The target was UPF0235 protein A2Z35_02180 from Actinobacteria bacterium RBG_19FT_COMBO_36_27.

Target sequence: MKTENVKLIITPNSAVSGVYGTYKDRIKIKLNSIPEKGRANKELIKFISNKTGVPRKNIKIIAGEKSIYKEISINHDKDLDLTSKLLSD

Starting nanobody, numbered sequentially along the chain: QVQLQESGGGLVEAGGSLRLSCLGSGLTDDNYAIGWFRQAPGKEREFVASILMGYSNTNYADSVKGRFTISRDNAKNTVYLQMSSLKPEDTAVYYCAGDHILDWSVWGQGTQVTVSS

This is the structural model for those sequences.
Amino acid sequence: MKTENVKLIITPNSAVSGVYGTYKDRIKIKLNSIPEKGRANKELIKFISNKTGVPRKNIKIIAGEKSIYKEISINHDKDLDLTSKLLSD
Amino acid sequence: QVQLQESGGGLVEAGGSLRLSCLGSGLTDDNYAIGWFRQAPGKEREFVASILMGYSNTNYADSVKGRFTISRDNAKNTVYLQMSSLKPEDTAVYYCAGDHILDWSVWGQGTQVTVSS
């Protein structure tokens, strides 16, 4: 098991959840969710889990819970860099 | 700065295919997403597809998934939208847009696609 930390920029209210680029050292993710009461955060964890195959319980928001500038911790045993997985199909 | 120009629109029969092109200028790094949006008469503009300029990631609206393919040729500064199995409900003005620092802040002029039944 290893832990990867990933810095993100998060925008809710997108028609399609997905990765839309990078900005500085952050991955831009847009989410198909309304911006209320942690729904964007729940959708983010769901999106990362689906994209990477890592169980939701192993994905934590470790900084920026109430900010568009977030950092997540991913605890996994995958044989690849998850940053690269997020930036690919 | 970044400028985008669409081409390739036209009239096509249902079930047919069409390829749209988005020629970009000022695209000098891989931090951009380029996307296609469309707007039918009396409807709001809707997202169709997007591609990262330096990576393999693509995004598609459910309504076009499996029928449309977005691609790029970075040597030509061009993003393509290959549309197949076209339906009358795909009739719209198609816009190319850029997403970098600001969300979808650069837009082309649009190209009309009309699908006859």
């Amino acid at each position: 098991m290893k832990t990867e930390n990933v810095k993100l920029i998060i925008t809710p209210n997108s028609a399609v959840s997905g990765v839309y680029g990078t900005y500085k050292d952050r991955i831009k993710i847009k989410l198909n969710s309304i911006p209320e009461k942690g729904r964007a955060n729940k959708e983010l964890i769901k999106f990362i889990s689906n994209k990477t195959g890592v169980p939701r319980k192993n994905i934590k928001i470790i900084a920026g819970e109430k900010s568009i500038y977030k950092e997540i911790s991913i605890n996994h045993d995958k044989d690849l860099d998850l940053t690269s997985k997020l930036l690919s199909d | 700065q970044v400028q985008l120009q669409e081409s390739g629109g036209g009239l096509v029969e249902a079930g047919g295919s069409l390829r749209l092109s988005c020629l970009g200028s000022g695209l000098t790094d891989d931090n951009y997403a380029i996307g296609w949006f469309r707007q039918a008469p009396g409807k709001e503009r809707e997202f169709v597809a997007s591609i990262l300029m330096g990576y393999s990631n693509t995004n598609y609206a459910d309504s076009v998934k499996g029928r449309f393919t977005i691609s790029r040729d970075n040597a030509k500064n061009t993003v393509y939208l290959q549309m197949s199995s076209l339906k009358p409900e795909d009739t719209a003005v198609y816009y190319c847009a850029g997403d970098h620092i600001l969300d979808w802040s650069v837009w082309g002029q649009g190209t009309q696609v009309t699908v006859s039944s």

All structures and effects on binding described here were predicted by computer, and none was measured.

## Mutant 1: N31W

In the starting design, the first baseline, Asn31 in the binder's CDR1 hydrogen-bonded to target Thr22. Predicted binding with N31W worsened sharply. No reliable complex emerged, perhaps because the bulky indole could not fit where the small amide had bonded. The substitution was dropped.

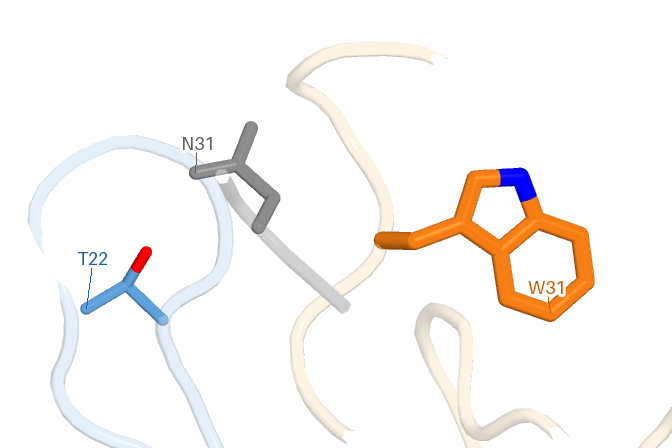
N31W near target Thr22, overlaid on the baseline pose, with the old side chain gray, the new one orange and target residues blue. Dashes in these pictures mark polar contacts in a single prediction; some don't hold up in repeat predictions, and the text doesn't count them.

## Mutant 2: N57Q and N59V

In CDR2, binder Asn57 hydrogen-bonded to the backbone of target Leu86, Leu87 and Ser88, and packed against Ser88. Binder Asn59 bonded to the backbone of target Val19 and lay against Tyr20. Binding was modelled for N57Q with N59V, which hurt it badly. The binder could not be placed with confidence, and both were discarded. Valine has no side-chain hydrogen-bonding group and glutamine holds its amide farther out, so either could have been responsible.

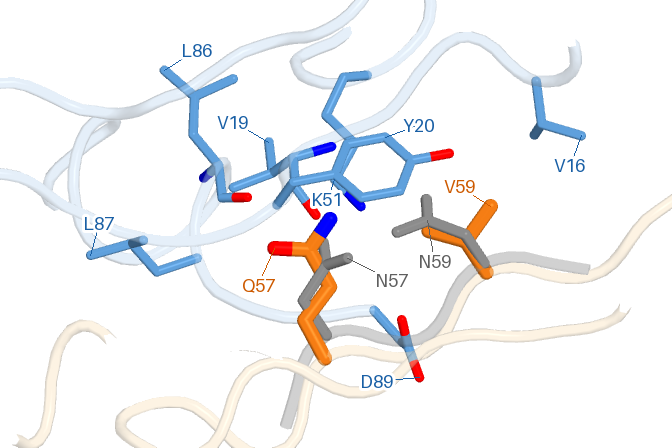
N57Q and N59V overlaid on the baseline pose, near target Val19, Tyr20, Leu86 and Leu87.

## Mutant 3: N31I

Isoleucine replaced binder Asn31, the hydrogen-bond partner of target Thr22. Carrying N31I, the modelled complex appeared far less stable than the baseline. Its arrangement was uncertain, and the baseline stood. With both tryptophan and isoleucine faring poorly, a missing polar amide seemed a likelier explanation than bulk alone.

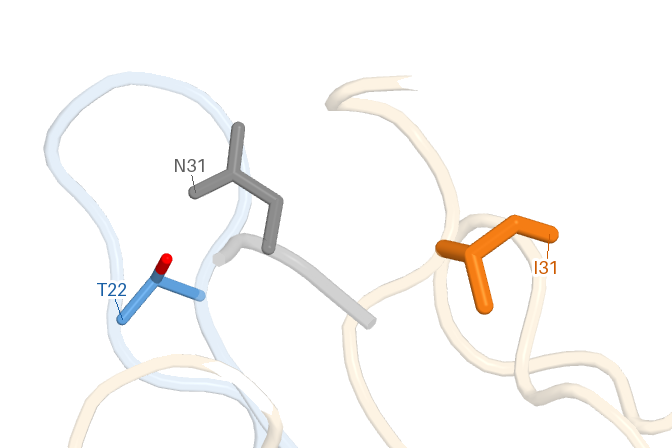
N31I overlaid on the baseline pose, beside target Thr22.

## Mutant 4: N31Q and N57V

This mutant changed binder Asn31, bonded to target Thr22, and binder Asn57, bonded to the target backbone from Leu86 to Ser88. With N31Q and N57V, predicted binding went up, and the pair entered the baseline.

Gln31 kept the hydrogen bond and added packing against Thr22. Val57 gave up the backbone bonds but nestled against target Val19, Leu87 and Ser88, while binder Leu52 lost touch with target Val19 and Tyr20. A retained amide and a new hydrophobic contact were both plausible benefits, but their shares could not be separated.

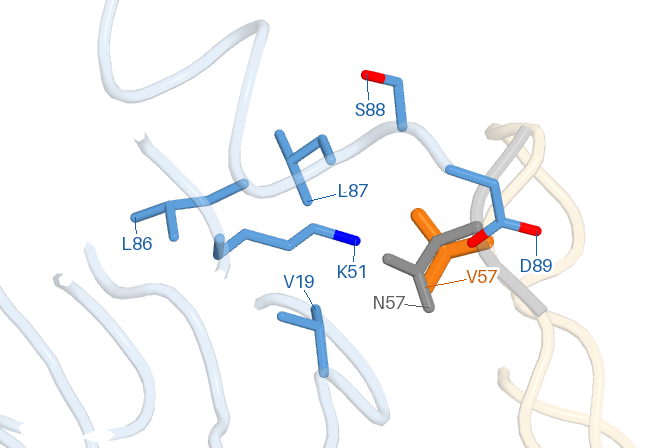
N57V among target Val19, Leu86, Leu87 and Ser88.

## Mutant 5: T58A and N59P

Binder Thr58 hydrogen-bonded to target Asp89 through both backbone and side chain, while binder Asn59 engaged target Val19 and Tyr20. The predicted consequence of T58A with N59P was greatly weakened binding. No dependable structure resulted, and neither was kept. Alanine removed a hydroxyl, and proline removed an amide and constrained the backbone, so either might have undone this stretch of CDR2.

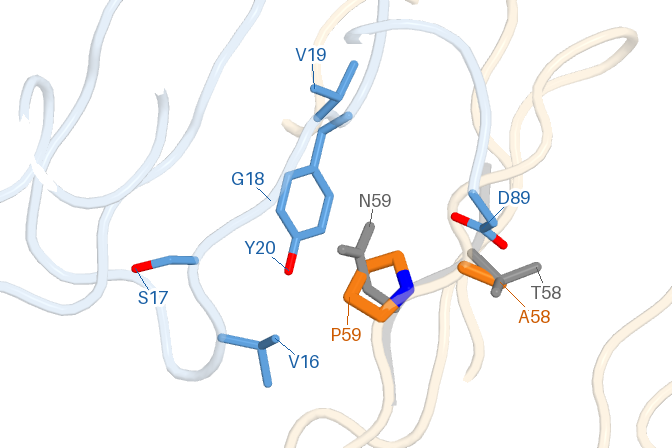
T58A and N59P overlaid on the baseline pose, near target Val19, Tyr20 and Asp89.

## Mutant 6: V57S

Binder Val57, resting against target Val19, Leu87 and Ser88, became serine. Predicted binding with V57S worsened, so valine stayed. Ser57 still touched Ser88 and made a backbone hydrogen bond with Leu87, and binder Leu52 regained target Tyr20, but position 57 no longer reached Val19. This suggested that nonpolar packing was worth more here than a backbone bond.

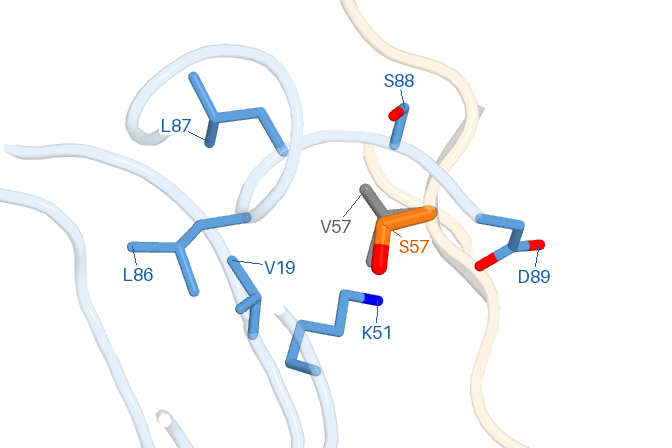
V57S near target Val19, Leu87 and Ser88.

## Mutant 7: S50A

Ser50 in the binder's CDR2 lay against target Tyr20. Binding was computed for S50A, which helped it, and this mutant became the baseline. Ala50 kept the Tyr20 contact, and new packing appeared elsewhere: binder Phe47 on target Ala15, Leu52 on Tyr20, and Tyr55 on Thr22. Removing a hydroxyl that made no hydrogen bond to the target probably let the surfaces settle closer around the aromatic ring.

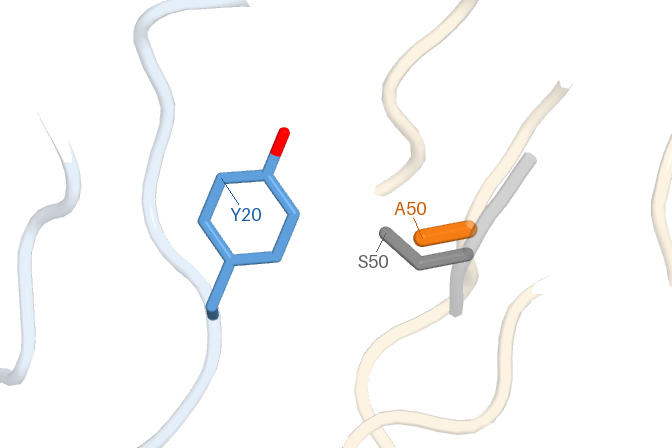
S50A beside target Tyr20.

## Mutant 8: D99L

Asp99 in the binder's CDR3 formed salt bridges with target Lys28 and Lys30. Carrying D99L, the predicted complex looked much less stable than the baseline. It had no trustworthy binding geometry, and aspartate was retained. Leucine is similar in shape but uncharged, so the likely cost was leaving the lysines without a partner.

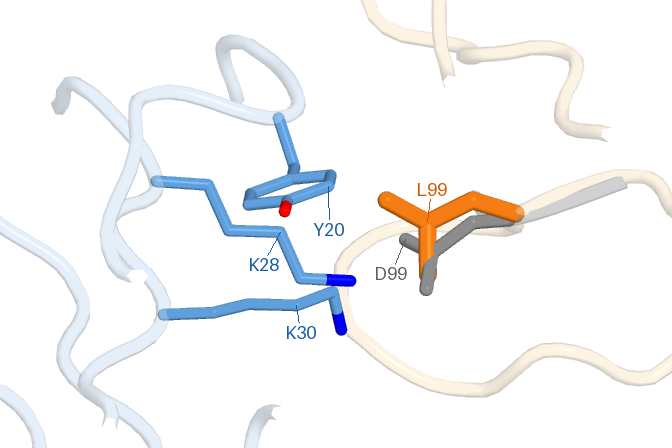
D99L overlaid on the baseline pose, near target Lys28 and Lys30.

## Mutant 9: W104D

Binder Trp104, also in CDR3, packed against target Tyr20. With W104D, predicted binding went down steeply. The binder found no convincing placement, and the substitution was rejected. Although target Lys30 was nearby, a small carboxylate presumably could not replace the broad nonpolar surface that tryptophan offered Tyr20.

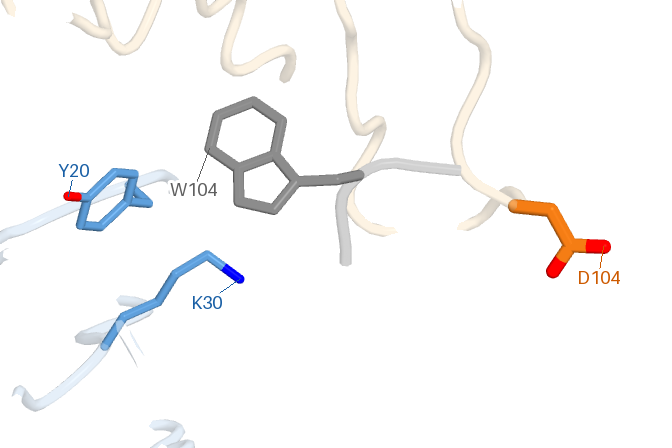
W104D overlaid on the baseline pose, near target Tyr20 and Lys30.

## Mutant 10: N59D

Binder Asn59, which bonded to the backbone of target Val19 and touched Tyr20, became aspartate. The expected consequence of N59D was severely weakened binding. The docking was unreliable, and asparagine stayed. Aspartate has nearly the same shape but is charged and cannot donate a side-chain hydrogen bond. Losing that donor was a likely cause, consistent with the earlier pairs containing valine or proline here.

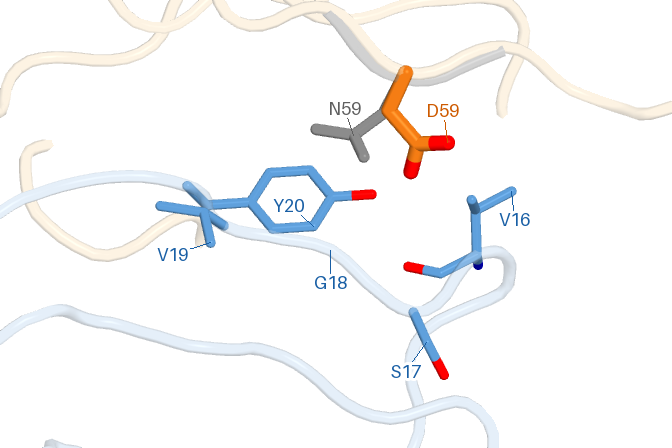
N59D overlaid on the baseline pose, near target Val19 and Tyr20.

## Mutant 11: S56P

Ser56 in the binder's CDR2 shared a backbone-to-backbone hydrogen bond with target Asp89. Predicted binding with S56P improved, and proline joined the baseline. Pro56 preserved that bond and added packing against target Ser88. Its ring may also have stiffened the loop in a shape suited to the target's C-terminal end.

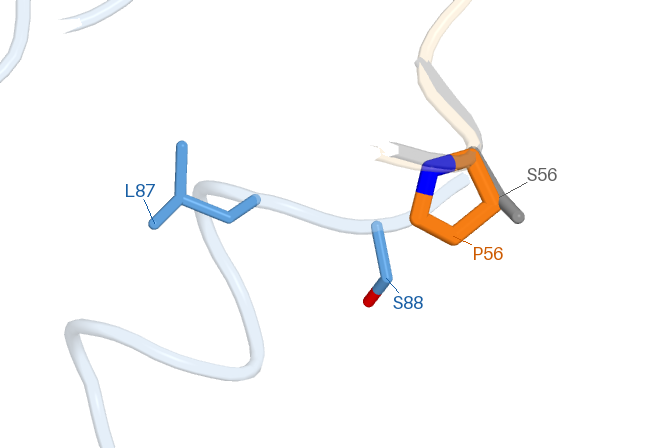
S56P beside target Leu87 and Ser88.

## Mutant 12: I101F

Ile101 in the binder's CDR3 leaned on target Tyr23. Binding was modelled for I101F, which neither helped nor hurt it appreciably. Phe101 still packed against Tyr23, and its backbone hydrogen-bonded to target Lys28, without a clear net gain. The site seemed to accept either hydrophobic side chain, and the baseline kept isoleucine.

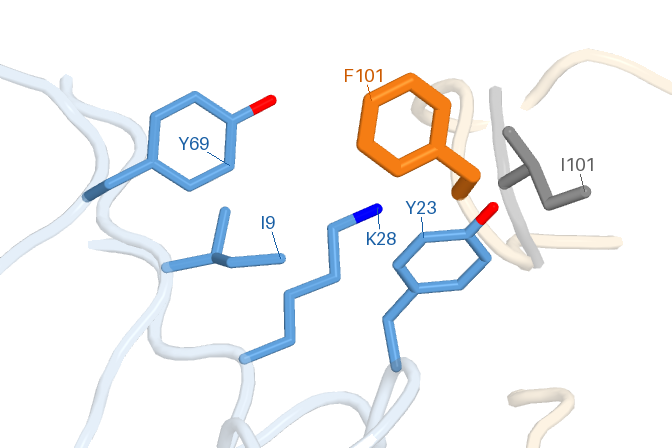
I101F near target Ile9, Tyr23, Lys28 and Tyr69.

## Mutant 13: L52N and D99N

Leu52 in the binder's CDR2 covered target Val19, Tyr20 and Gly21, while binder Asp99 paired with target Lys28 and Lys30. Carrying L52N and D99N, the computed complex appeared far less stable than the baseline. No credible pose was found, and both were set aside. Neutralizing Asp99 was a plausible cause, given D99L, but the polar amide at position 52 could also have contributed.

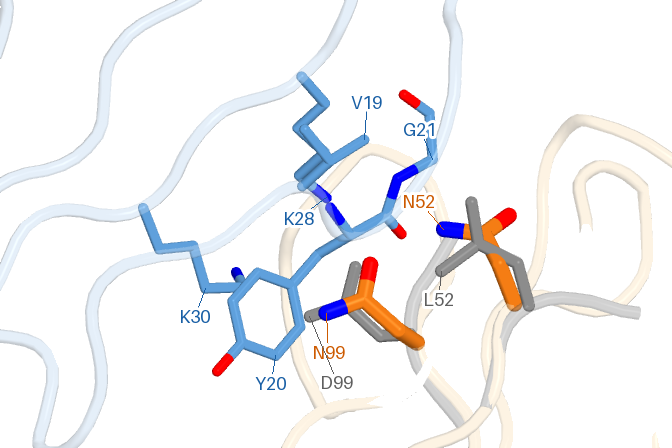
L52N and D99N overlaid on the baseline pose, near target Val19, Tyr20, Gly21, Lys28 and Lys30.

## Mutant 14: L52A

Here binder Leu52, lying across target Val19, Tyr20 and Gly21, was shortened to alanine. With L52A, predicted binding went up, giving a new baseline.

Ala52 only grazed Tyr20 and Gly21, and binder Val57 lost target Leu87. However, binder Gln31 now packed against target Tyr23 and hydrogen-bonded to the backbone of Lys24. The smaller side chain may have let CDR1 move closer, showing how a residue with many contacts can still be in the way.

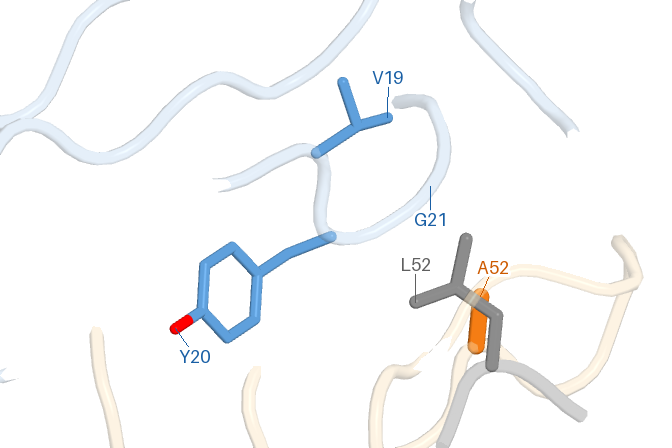
L52A beside target Val19, Tyr20 and Gly21.

## Mutant 15: A50E

Binder Ala50, in contact with target Tyr20, became glutamate. The predicted consequence of A50E was much weaker binding. The complex could not be modelled confidently, and alanine remained. A long, charged side chain was probably hard to bury in a spot where alanine had been preferred even to serine.

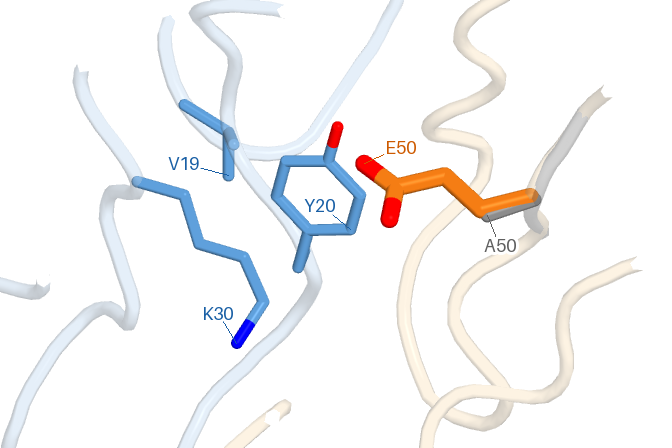
A50E overlaid on the baseline pose, near target Val19, Tyr20 and Lys30.

## Mutant 16: A33S and V57A

Ala33 in the binder's CDR1 packed against target Tyr20, and binder Val57 against target Val19 and Ser88. Predicted binding with A33S and V57A worsened greatly, and neither was adopted.

Ser33 gained a hydrogen bond to the Tyr20 backbone, but Ala57 merely brushed target Val19, Gly21, Leu87 and Asp89. Binder Pro56 also lost its hold on target Ser88 and Asp89. Shrinking position 57 may have loosened CDR2, echoing V57S, although a cost from Ser33 could not be excluded.

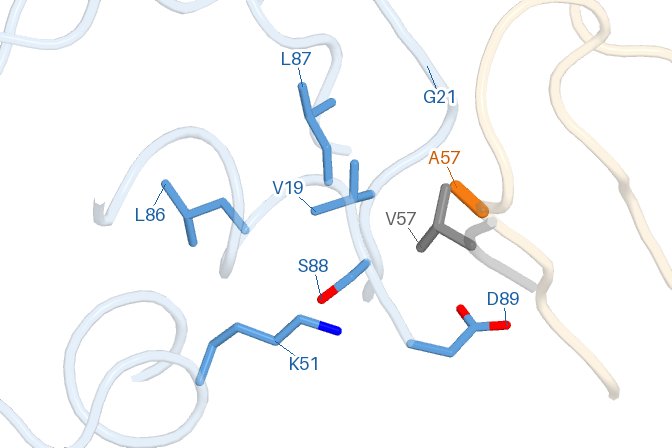
V57A near target Val19, Gly21, Leu87, Ser88 and Asp89.

## Mutant 17: A33W

Tryptophan replaced binder Ala33, which sat against target Tyr20. Binding was computed for A33W, which hurt it severely. No well-defined complex formed, and the baseline was unchanged. A space suited to a methyl group most likely had no room for an indole.

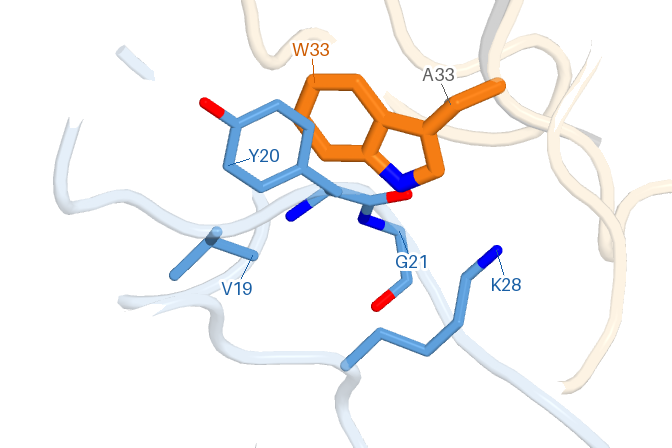
A33W overlaid on the baseline pose, near target Val19, Tyr20, Gly21 and Lys28.

## Mutant 18: V57K and H100Y

Binder Val57 touched target Val19 and Ser88. His100 in the binder's CDR3 packed against target Tyr23, and its backbone bonded to Lys28. Carrying V57K and H100Y, the modelled complex appeared much less stable than the baseline, so both were dropped.

Lys57 kept Val19 and formed a salt bridge with target Asp89, but came close to the like charge of target Lys51. Tyr100 kept the backbone bond and lost Tyr23. Binder Gln31 also let go of target Thr22, and Phe47 of Ala15. Repulsion and lost packing probably outweighed the salt bridge, though neither substitution was tested alone.

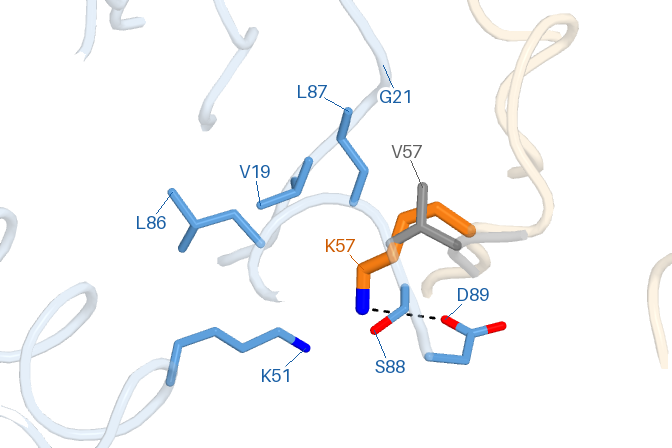
V57K near target Val19, Lys51 and Asp89.

## Mutant 19: V57Y and D99G

Binder Val57 rested on target Val19 and Ser88, while binder Asp99 held target Lys28 and Lys30 by salt bridges and Lys28 by a backbone bond as well. With V57Y and D99G, predicted binding went down sharply. The binder's position was left uncertain, and neither was carried forward. Glycine removed the charge, as had the other replacements of Asp99, and tyrosine may additionally have crowded its site.

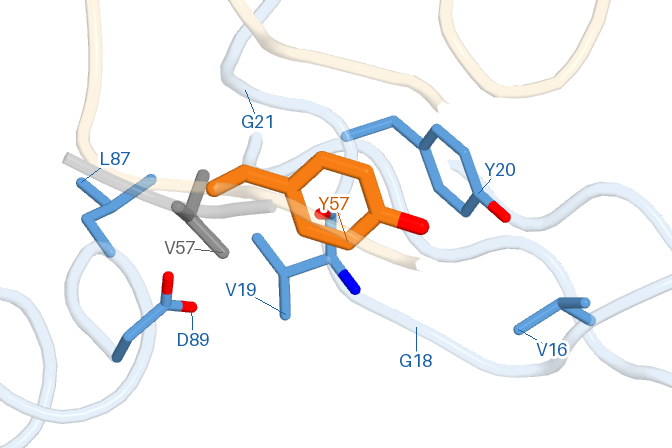
V57Y and D99G overlaid on the baseline pose, with target Val19, Tyr20, Leu87 and Asp89.

## The resulting design

The best design overall was mutant 14, carrying N31Q, S50A, L52A, S56P and N57V. Its interface was modelled confidently, and it was predicted to bind far better than the starting nanobody.

Final sequence: QVQLQESGGGLVEAGGSLRLSCLGSGLTDDQYAIGWFRQAPGKEREFVAAIAMGYPVTNYADSVKGRFTISRDNAKNTVYLQMSSLKPEDTAVYYCAGDHILDWSVWGQGTQVTVSS

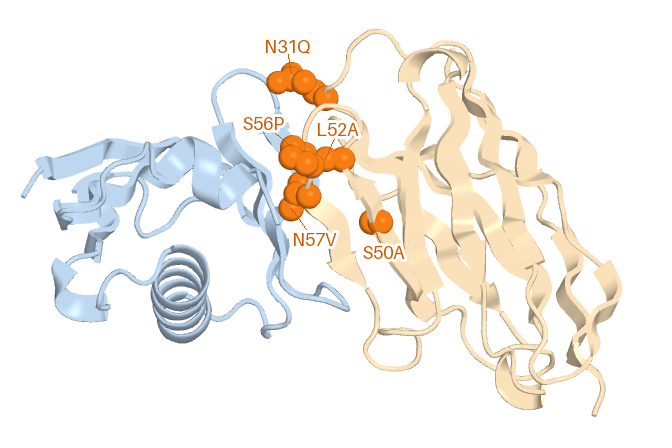
The whole final complex, with the target pale blue, the binder pale orange and the side chains that differ from the start as orange spheres.

## What the predictions favored

The interface centered on target Tyr20, surrounded by binder Ala33, Phe47, Ala50, Asn59 and Trp104. The predictions favored small nonpolar side chains at positions 33, 50 and 52, a large aromatic at 104, and asparagine at 59 to bond with the target's Val19 backbone. Bulk at 33 and negative charge at 50, 59 or 104 were strongly disfavored.

Target Lys28 and Lys30 called for acidic partners, supplied by binder Asp99 and, for Lys30, Asp103. Every mutant lacking Asp99 fared far worse. Near target Thr22 and Tyr23, the predictions favored an amide at binder position 31 over a hydrophobic side chain, while 101 accepted isoleucine or phenylalanine.

At the target's C-terminal end, the preferred arrangement was binder Pro56 against Ser88, Val57 between Val19 and Ser88, and Thr58 bonded to Asp89. Serine at 57 was less favorable, and alanine, lysine and tyrosine there appeared only in pairs that fared poorly. Overall, the predictions favored keeping the charged and amide anchors, fitting compact nonpolar residues between them, and avoiding extra bulk or charge against Tyr20.